Walking a minibinder across a SAM-dependent methyltransferase, one replacement at a time

The target is a SAM-dependent methyltransferase from Alphaproteobacteria.

Target sequence: MLHLFPQPPARVLDVGAGSGRDAAALATRGHRVVAVEPTESLRAEGMHRHEGKAIKWVDAQLPALEGLGPRAGRFDLILLTAVWMHLEEERQAGMEALASLLAPSGRLSLSLRHGPVPRGRRMFDVPAEETIALASSSGLRLVHCVDREDMLGRANVRWSFVVVEKH
Starting binder sequence: GDVDEDERFTAEEVEAILRPWIPGVEEYASEILRYFYYFAGVPPSSADPSATISSSDLSLFIFMFLSEVDDDDDDFRRRFRRRRRRRRR

Every structure and every effect described here is computed; no experiment has yet tested any of them.

The first candidate carries S55I/R79E. In the parent sequence, the binder's S55, on helix 3, hydrogen-bonds to the target's H3, while R79, on helix 4, has no lasting contact with the target. Probably, S55I/R79E leaves the binder binding the target less tightly, so the parent sequence stays. The pose shifts: I55 still rests against H3, but without the hydrogen bond, and E79 touches nothing. Losing that polar link may be part of the cost, though the pair cannot be separated.

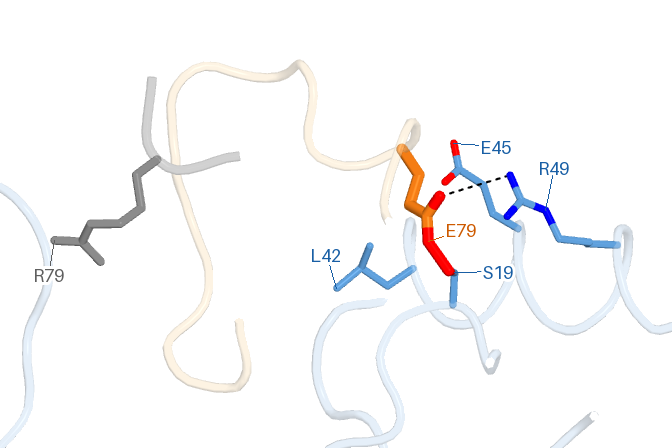
Close-up of R79E, with the old side chain in gray, the new one in orange and the target's S19, L42, E45 and R49 in blue. Each close-up shows one of several predicted models, with close polar atoms joined by dashes; the text follows the consensus of the predictions, so the two can differ.

Next comes E68L, also on helix 3. E68 lies against the target's D150, M151, L152 and W159, and its side chain hydrogen-bonds to the backbone of M151 and L152. It also brings a negative charge close to D150, which is negative too. On the matter of E68L, binding is predicted to suffer badly, and the replacement is dropped. Leucine cannot form those hydrogen bonds, but the model gives no dependable placement for it, so the cause stays open.

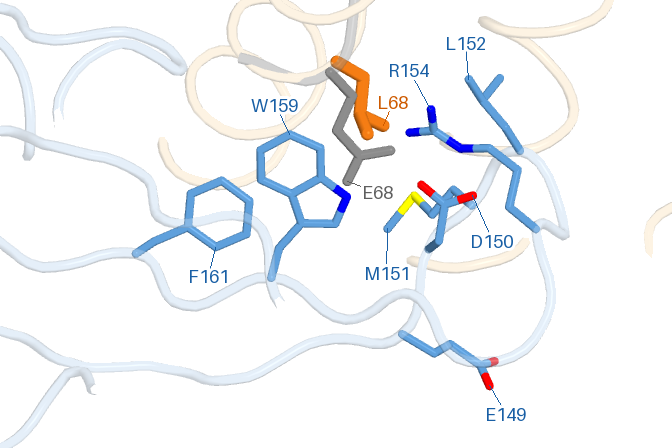
Close-up of E68L beside the target's E149, D150, M151, L152, R154, W159 and F161.

The third candidate is D70Y. D70, near the end of helix 3, forms a salt bridge with the target's R21 and a hydrogen bond with T81, but sits near the like-charged D22. The D70Y variant is predicted to lose affinity for the target, and the parent sequence is kept. Y70 rests on R21, D22 and T81 and hydrogen-bonds to D22, including its backbone. The salt bridge is gone, yet the new contacts look like a fair exchange, so they do not really explain the loss.

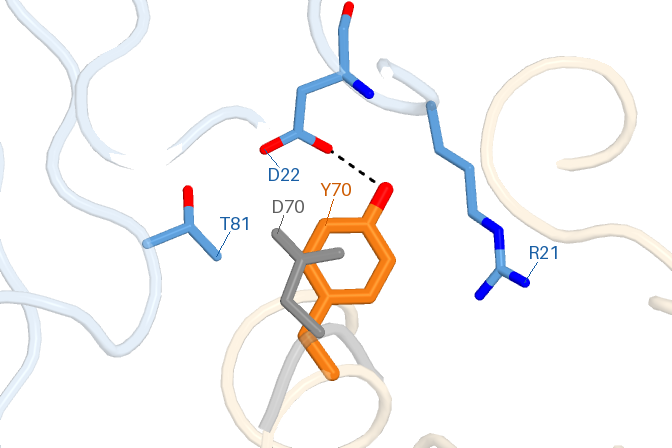
Close-up of D70Y with the target's R21, D22 and T81.

Three replacements arrive together in E31H/S59T/D71F. E31, on helix 2, touches the target's L152. S59, on helix 3, hydrogen-bonds to the backbone of L2 and L4 and sits against H3, L4 and F5. D71 forms salt bridges with three target arginines, R113, R121 and R154. Against the parent sequence, the E31H/S59T/D71F variant is predicted to lose on affinity, and it goes no further. H31 gains a hydrogen bond to the backbone of M151, but T59 keeps only F5 on the target, and F71 keeps only a hydrogen bond from its own backbone to R121. A likely contributor is the loss of a negative charge among three positive ones.

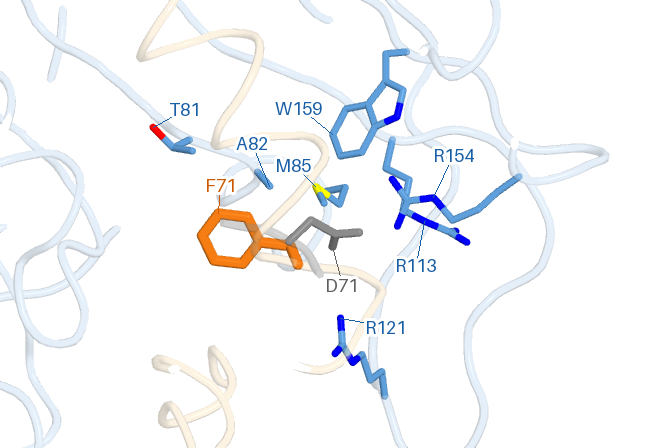
Close-up of D71F among the target's T81, A82, M85, R113, R121, R154 and W159.

R79I now tests position 79 alone. As before, R79 has no lasting contact with the target. R79I, applied to this binder, is predicted to yield a looser binder of the target, and it is set aside. I79 touches nothing either, but the pose shifts, and S59 loses its hydrogen bond to the backbone of L4. Any effect must be indirect, and the contacts do not show how it arises.

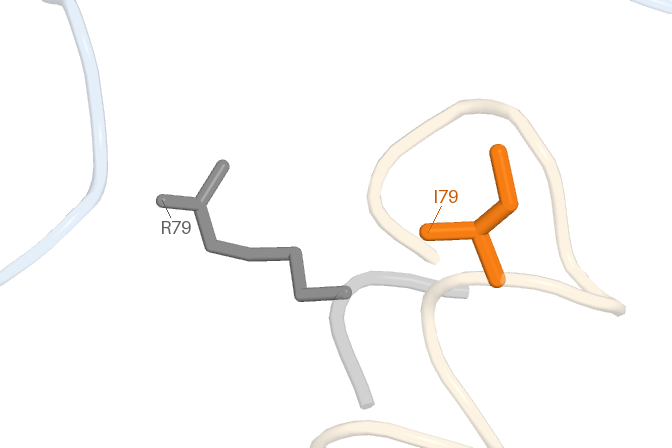
Close-up of R79I, where no target residue lies close enough to be drawn.

The next candidate is F65M. F65, on helix 3, rests against the target's M151. Should F65M be adopted, the target is predicted to be held more tightly, so M65 joins the parent sequence. M65 lies against the same M151, and the binder's Y35 picks up a hydrogen bond to the backbone of E149. Methionine is slimmer and more flexible than phenylalanine, which may let it settle better on this surface.

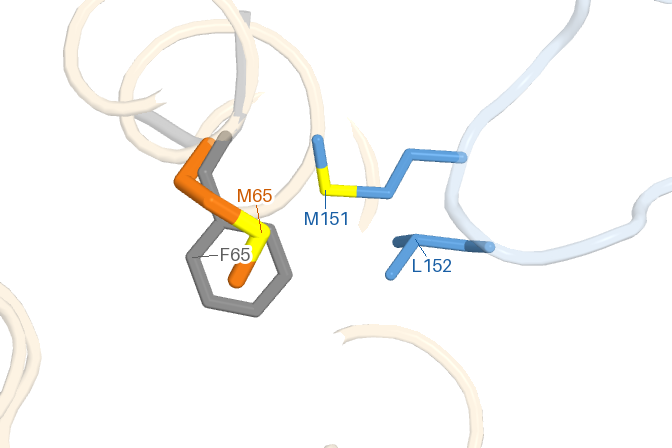
Close-up of F65M with the target's M151 and L152.

M64E/D70K follows. M64, on helix 3, rests against the target's R148, M151 and F161. In this parent sequence, D70 hydrogen-bonds to T81 and still sits near the like-charged D22, but its salt bridge with R21 is no longer seen. Probably, M64E/D70K leaves the binder binding the target more tightly, and both replacements are carried forward. The pose shifts; E64 forms a salt bridge with R148, and K70 hydrogen-bonds to the backbone of G16 and T81. A better match of charges is the natural inference, with a negative side chain at R148 and a positive one near D22, but the two shares are unknown.

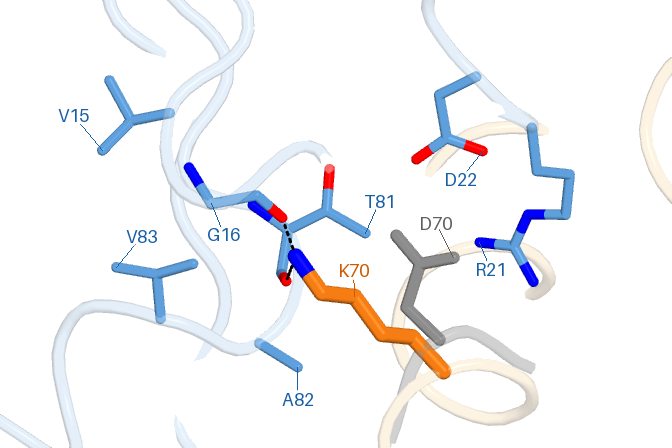
Close-up of D70K with the target's V15, G16, R21, D22, T81, A82 and V83.

Y38F/D72I/D74F comes next. Y38, on helix 2, lies against the target's R148; D72, at the end of helix 3, touches L152; D74, in the loop beyond, forms a salt bridge with R121. On the matter of Y38F/D72I/D74F, binding is predicted to suffer heavily, and the parent sequence stands. I72 reaches L152 and R154, but F38 and F74 have no lasting contact with the target. Swapping an acid for a greasy ring beside an arginine plausibly hurts, though three changes are mixed here.

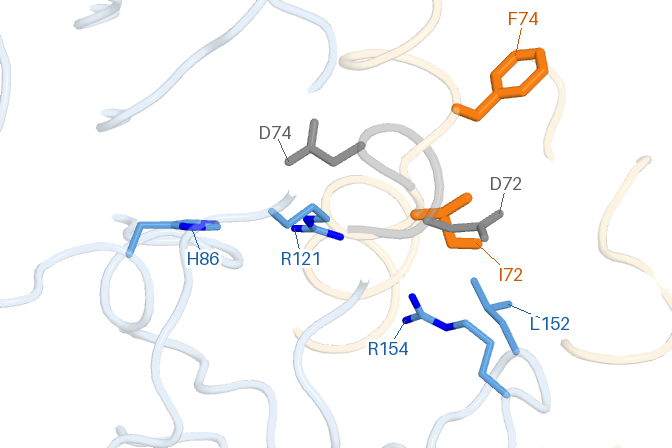
Close-up of D72I and D74F near the target's H86, R121, L152 and R154.

M65F/E68S/K70D returns positions 65 and 70 to their starting residues and adds a new change at 68. M65 rests on the target's M151; E68 hydrogen-bonds to the backbone of M151; K70 does so to the backbone of G16 and T81. The M65F/E68S/K70D variant is predicted to lose a great deal of affinity for the target, and none of it is kept. F65 still meets M151, S68 touches only L152, and D70 is again close to D22. That renewed repulsion may contribute, but no single change can be blamed.

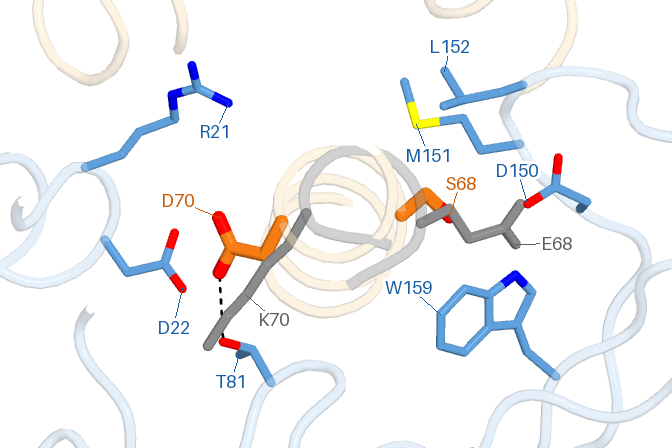
Close-up of E68S and K70D with the target's R21, D22, T81, D150, M151, L152 and W159.

In S59V/D75S/R82Y, the old S59 hydrogen-bonds to the backbone of the target's L4, and D75, in the loop after helix 3, forms salt bridges with R113, R121 and R154. R82, on helix 4, only grazes R119 and G120. Against the parent sequence, the S59V/D75S/R82Y variant is predicted to lose heavily on affinity, and it is dropped. V59 keeps F5 alone, while S75 and Y82 have no lasting contact. The lost polar and charged links at 59 and 75 offer a reasonable explanation.

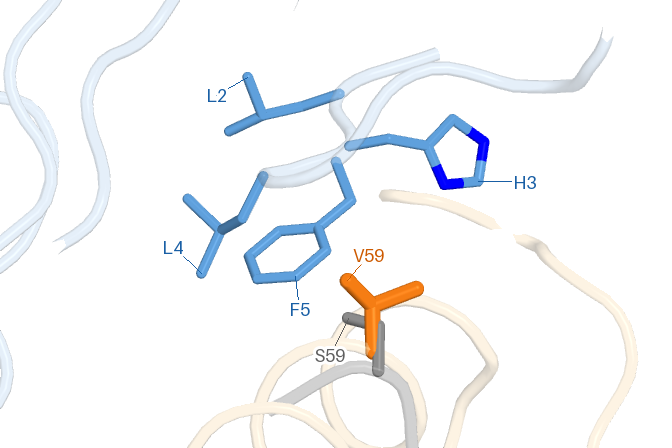
Close-up of S59V with the target's L2, H3, L4 and F5.

S59A/R79Q visits two familiar positions. S59 has the same hydrogen bond to the backbone of L4 and sits against L4 and F5; R79 is still free of the target. S59A/R79Q, applied to this binder, is predicted to yield a far looser binder of the target, so the parent sequence remains. A59 touches F5 but has no hydroxyl to bond with, and Q79 touches nothing. The missing hydrogen bond is the simplest inference, although a hidden effect at 79 cannot be excluded.

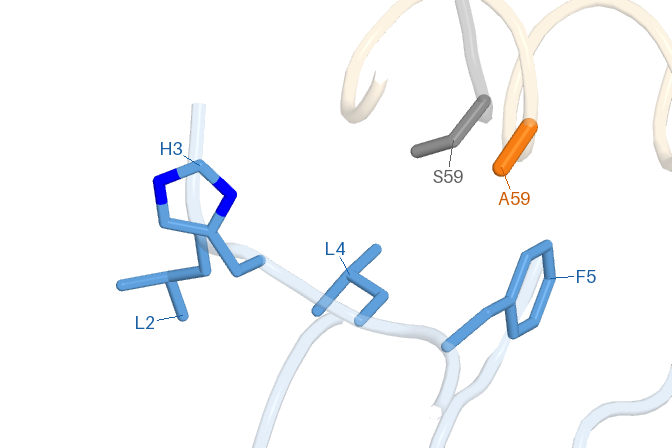
Close-up of S59A with the target's L2, H3, L4 and F5.

L66W is tried alone. L66, on helix 3, rests against the target's R21 and D22, and its backbone hydrogen-bonds to R21. Should L66W be adopted, the target is predicted to be held far more weakly, and leucine stays. W66 does reach F5, D22 and L26, but its backbone bond to R21 is no longer seen. Further along the binder, D74 loses its salt bridge with R121, while D75 comes near the target's E45 and R77 near R121, each a pair of like charges. Disturbed charge pairing may outweigh the larger greasy contact.

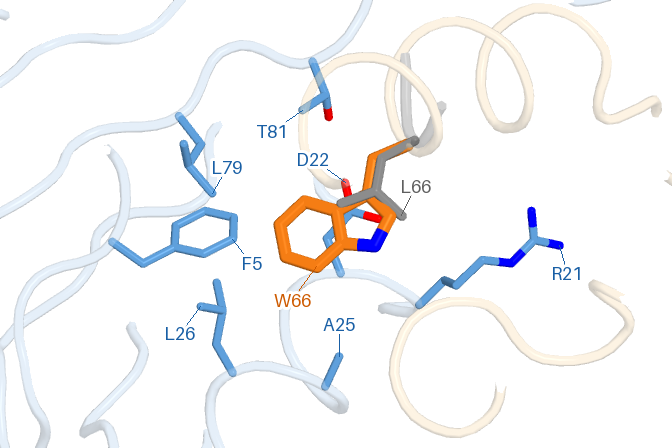
Close-up of L66W with the target's F5, R21, D22, A25, L26, L79 and T81.

E5T/E31V/R34L changes one loop residue and two on helix 2. E5 has no lasting contact with the target, E31 touches L152, and R34 hydrogen-bonds to the backbone of M151. Probably, E5T/E31V/R34L leaves the binder binding the target far less tightly, and it is not kept. T5 is still free and V31 still meets L152, but L34 merely brushes M151. The loss of R34's polar link is the clearest change, and so the likeliest contributor.

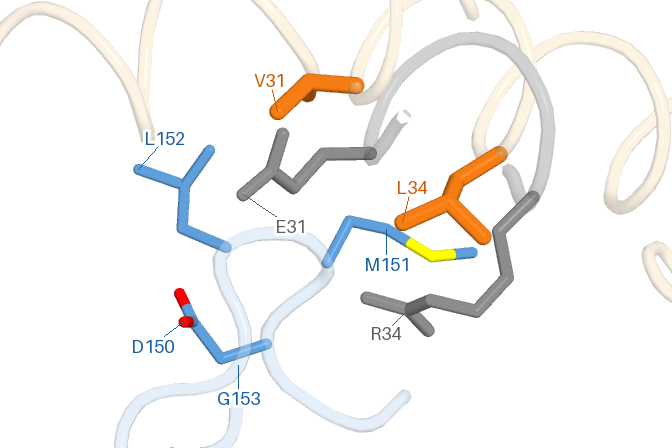
Close-up of E31V and R34L with the target's D150, M151, L152 and G153.

G1N/L66W/E68A brings tryptophan back in new company. G1 has no lasting contact with the target; L66 and E68 sit as before, with E68 still close to the like-charged D150. On the matter of G1N/L66W/E68A, binding is predicted to improve, and all three replacements enter the parent sequence. W66 again reaches F5, D22 and L26, but now also hydrogen-bonds to D22 and keeps its backbone bond to R21. A68 rests on L152, N1 touches nothing, and R34 gains a salt bridge with E149. Since L66W alone is predicted to do harm, its companions matter; the smaller A68 may let the helix settle differently, but G1N and E68A are not tested apart.

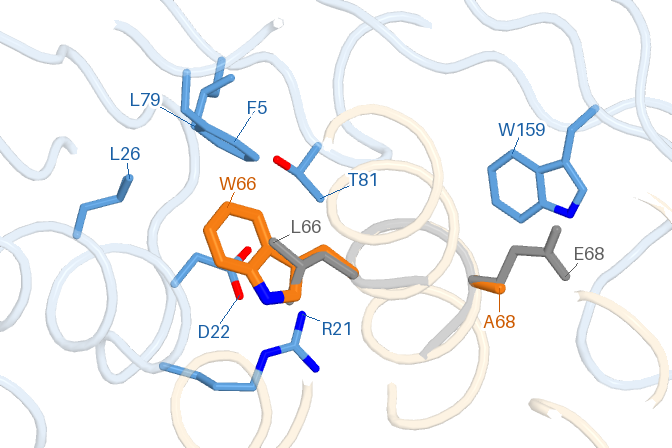
Close-up of L66W and E68A with the target's F5, R21, D22, L26, L79, T81 and W159.

L60Q/D75E is next. L60, on helix 3, lies against the target's H144, and D75 now touches L42. The L60Q/D75E variant is predicted to lose affinity for the target, so neither change is kept. Q60 only skims its neighbors, E75 has no lasting contact, and R34 loses its salt bridge with E149. A polar side chain probably suits the greasy surroundings of position 60 less well than leucine, though D75E may share the blame.

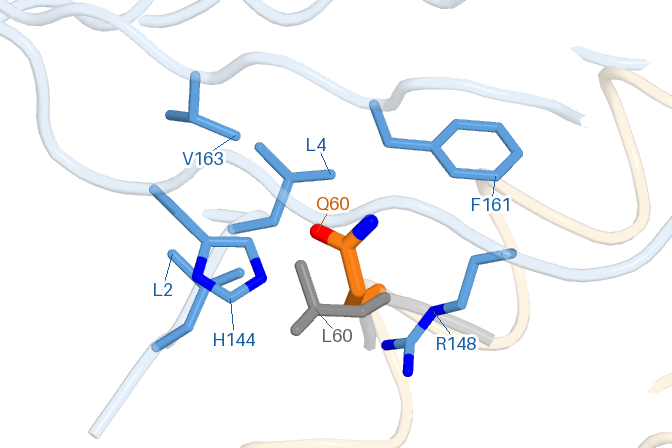
Close-up of L60Q with the target's L2, L4, H144, R148, F161 and V163.

W21F/Y38K replaces two aromatic residues. W21, on helix 1, rests on the target's F5 and R29; Y38 lies against R148 and E149 and hydrogen-bonds to the backbone of E149. Against the parent sequence, the W21F/Y38K variant is predicted to lose on affinity, and it is set aside. F21 moves to A25, K38 only grazes E149, and W66 loses its hydrogen bond to D22. Tyrosine offers both a ring and a hydroxyl, and lysine replaces neither in the same way, which may be part of the reason.

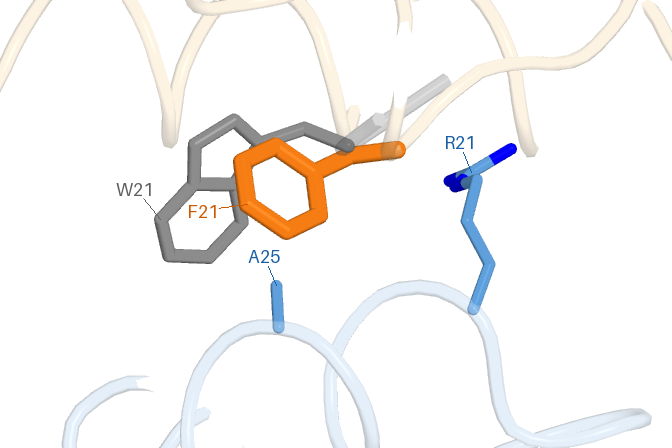
Close-up of W21F with the target's R21 and A25.

E31D shortens one acidic side chain on helix 2. E31 touches the target's L152. E31D, applied to this binder, is predicted to yield a binder about equivalent to the parent sequence, which therefore stays unchanged. D31 meets both M151 and L152, while S59 loses its contact with H3. The charge is the same and the size differs little, so a small effect is unsurprising.

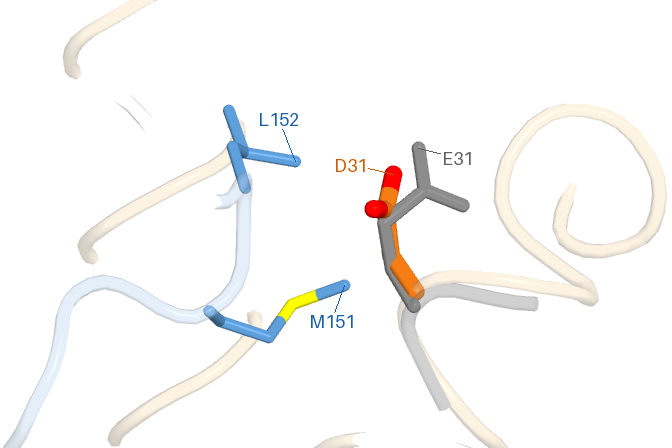
Close-up of E31D with the target's M151 and L152.

The best sequence overall is the one that came out of G1N/L66W/E68A. It differs from the start by G1N, M64E, F65M, L66W, E68A and D70K, and is predicted to bind far more tightly.

Final binder sequence: NDVDEDERFTAEEVEAILRPWIPGVEEYASEILRYFYYFAGVPPSSADPSATISSSDLSLFIFEMWSAVKDDDDDFRRRFRRRRRRRRR

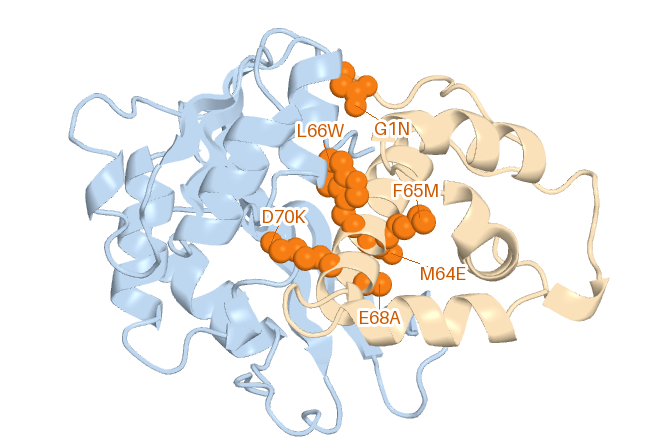
The whole final complex, with the target in pale blue, the binder in pale orange and the side chains that differ from the start as orange spheres.

What does this target want from a binder? The predictions favor a helix 3 that matches its side chains closely to a mixed surface. Position 59 wants a small side chain with a hydroxyl, near the backbone of the target's L4: threonine, valine and alanine all lose there, though always with other changes. Position 65 favors methionine over phenylalanine against M151, the clearest lesson because F65M was tried alone. Glutamate at 64 suits R148 and lysine at 70 suits the edge near D22, but these two arrived together. Tryptophan at 66 can span F5, D22 and L26, yet it pays only in the company of G1N and E68A.

Around the target's R113, R121 and R154, the predictions favor keeping the binder's acids at 71, 74 and 75; every candidate that replaces one loses, again in mixed sets. On helix 2, R34 and Y38 look worth keeping for their polar links to the 149 to 151 stretch, while position 31 tolerates glutamate or aspartate. Leucine at 60 seems preferable to glutamine.

What to avoid is trading a hydrogen bond or salt bridge for bare greasy contact, placing like charges together, or judging a large side chain without its neighbors. Nor is a residue free to change just because it touches nothing: R79I is predicted to weaken binding for reasons the contacts do not reveal.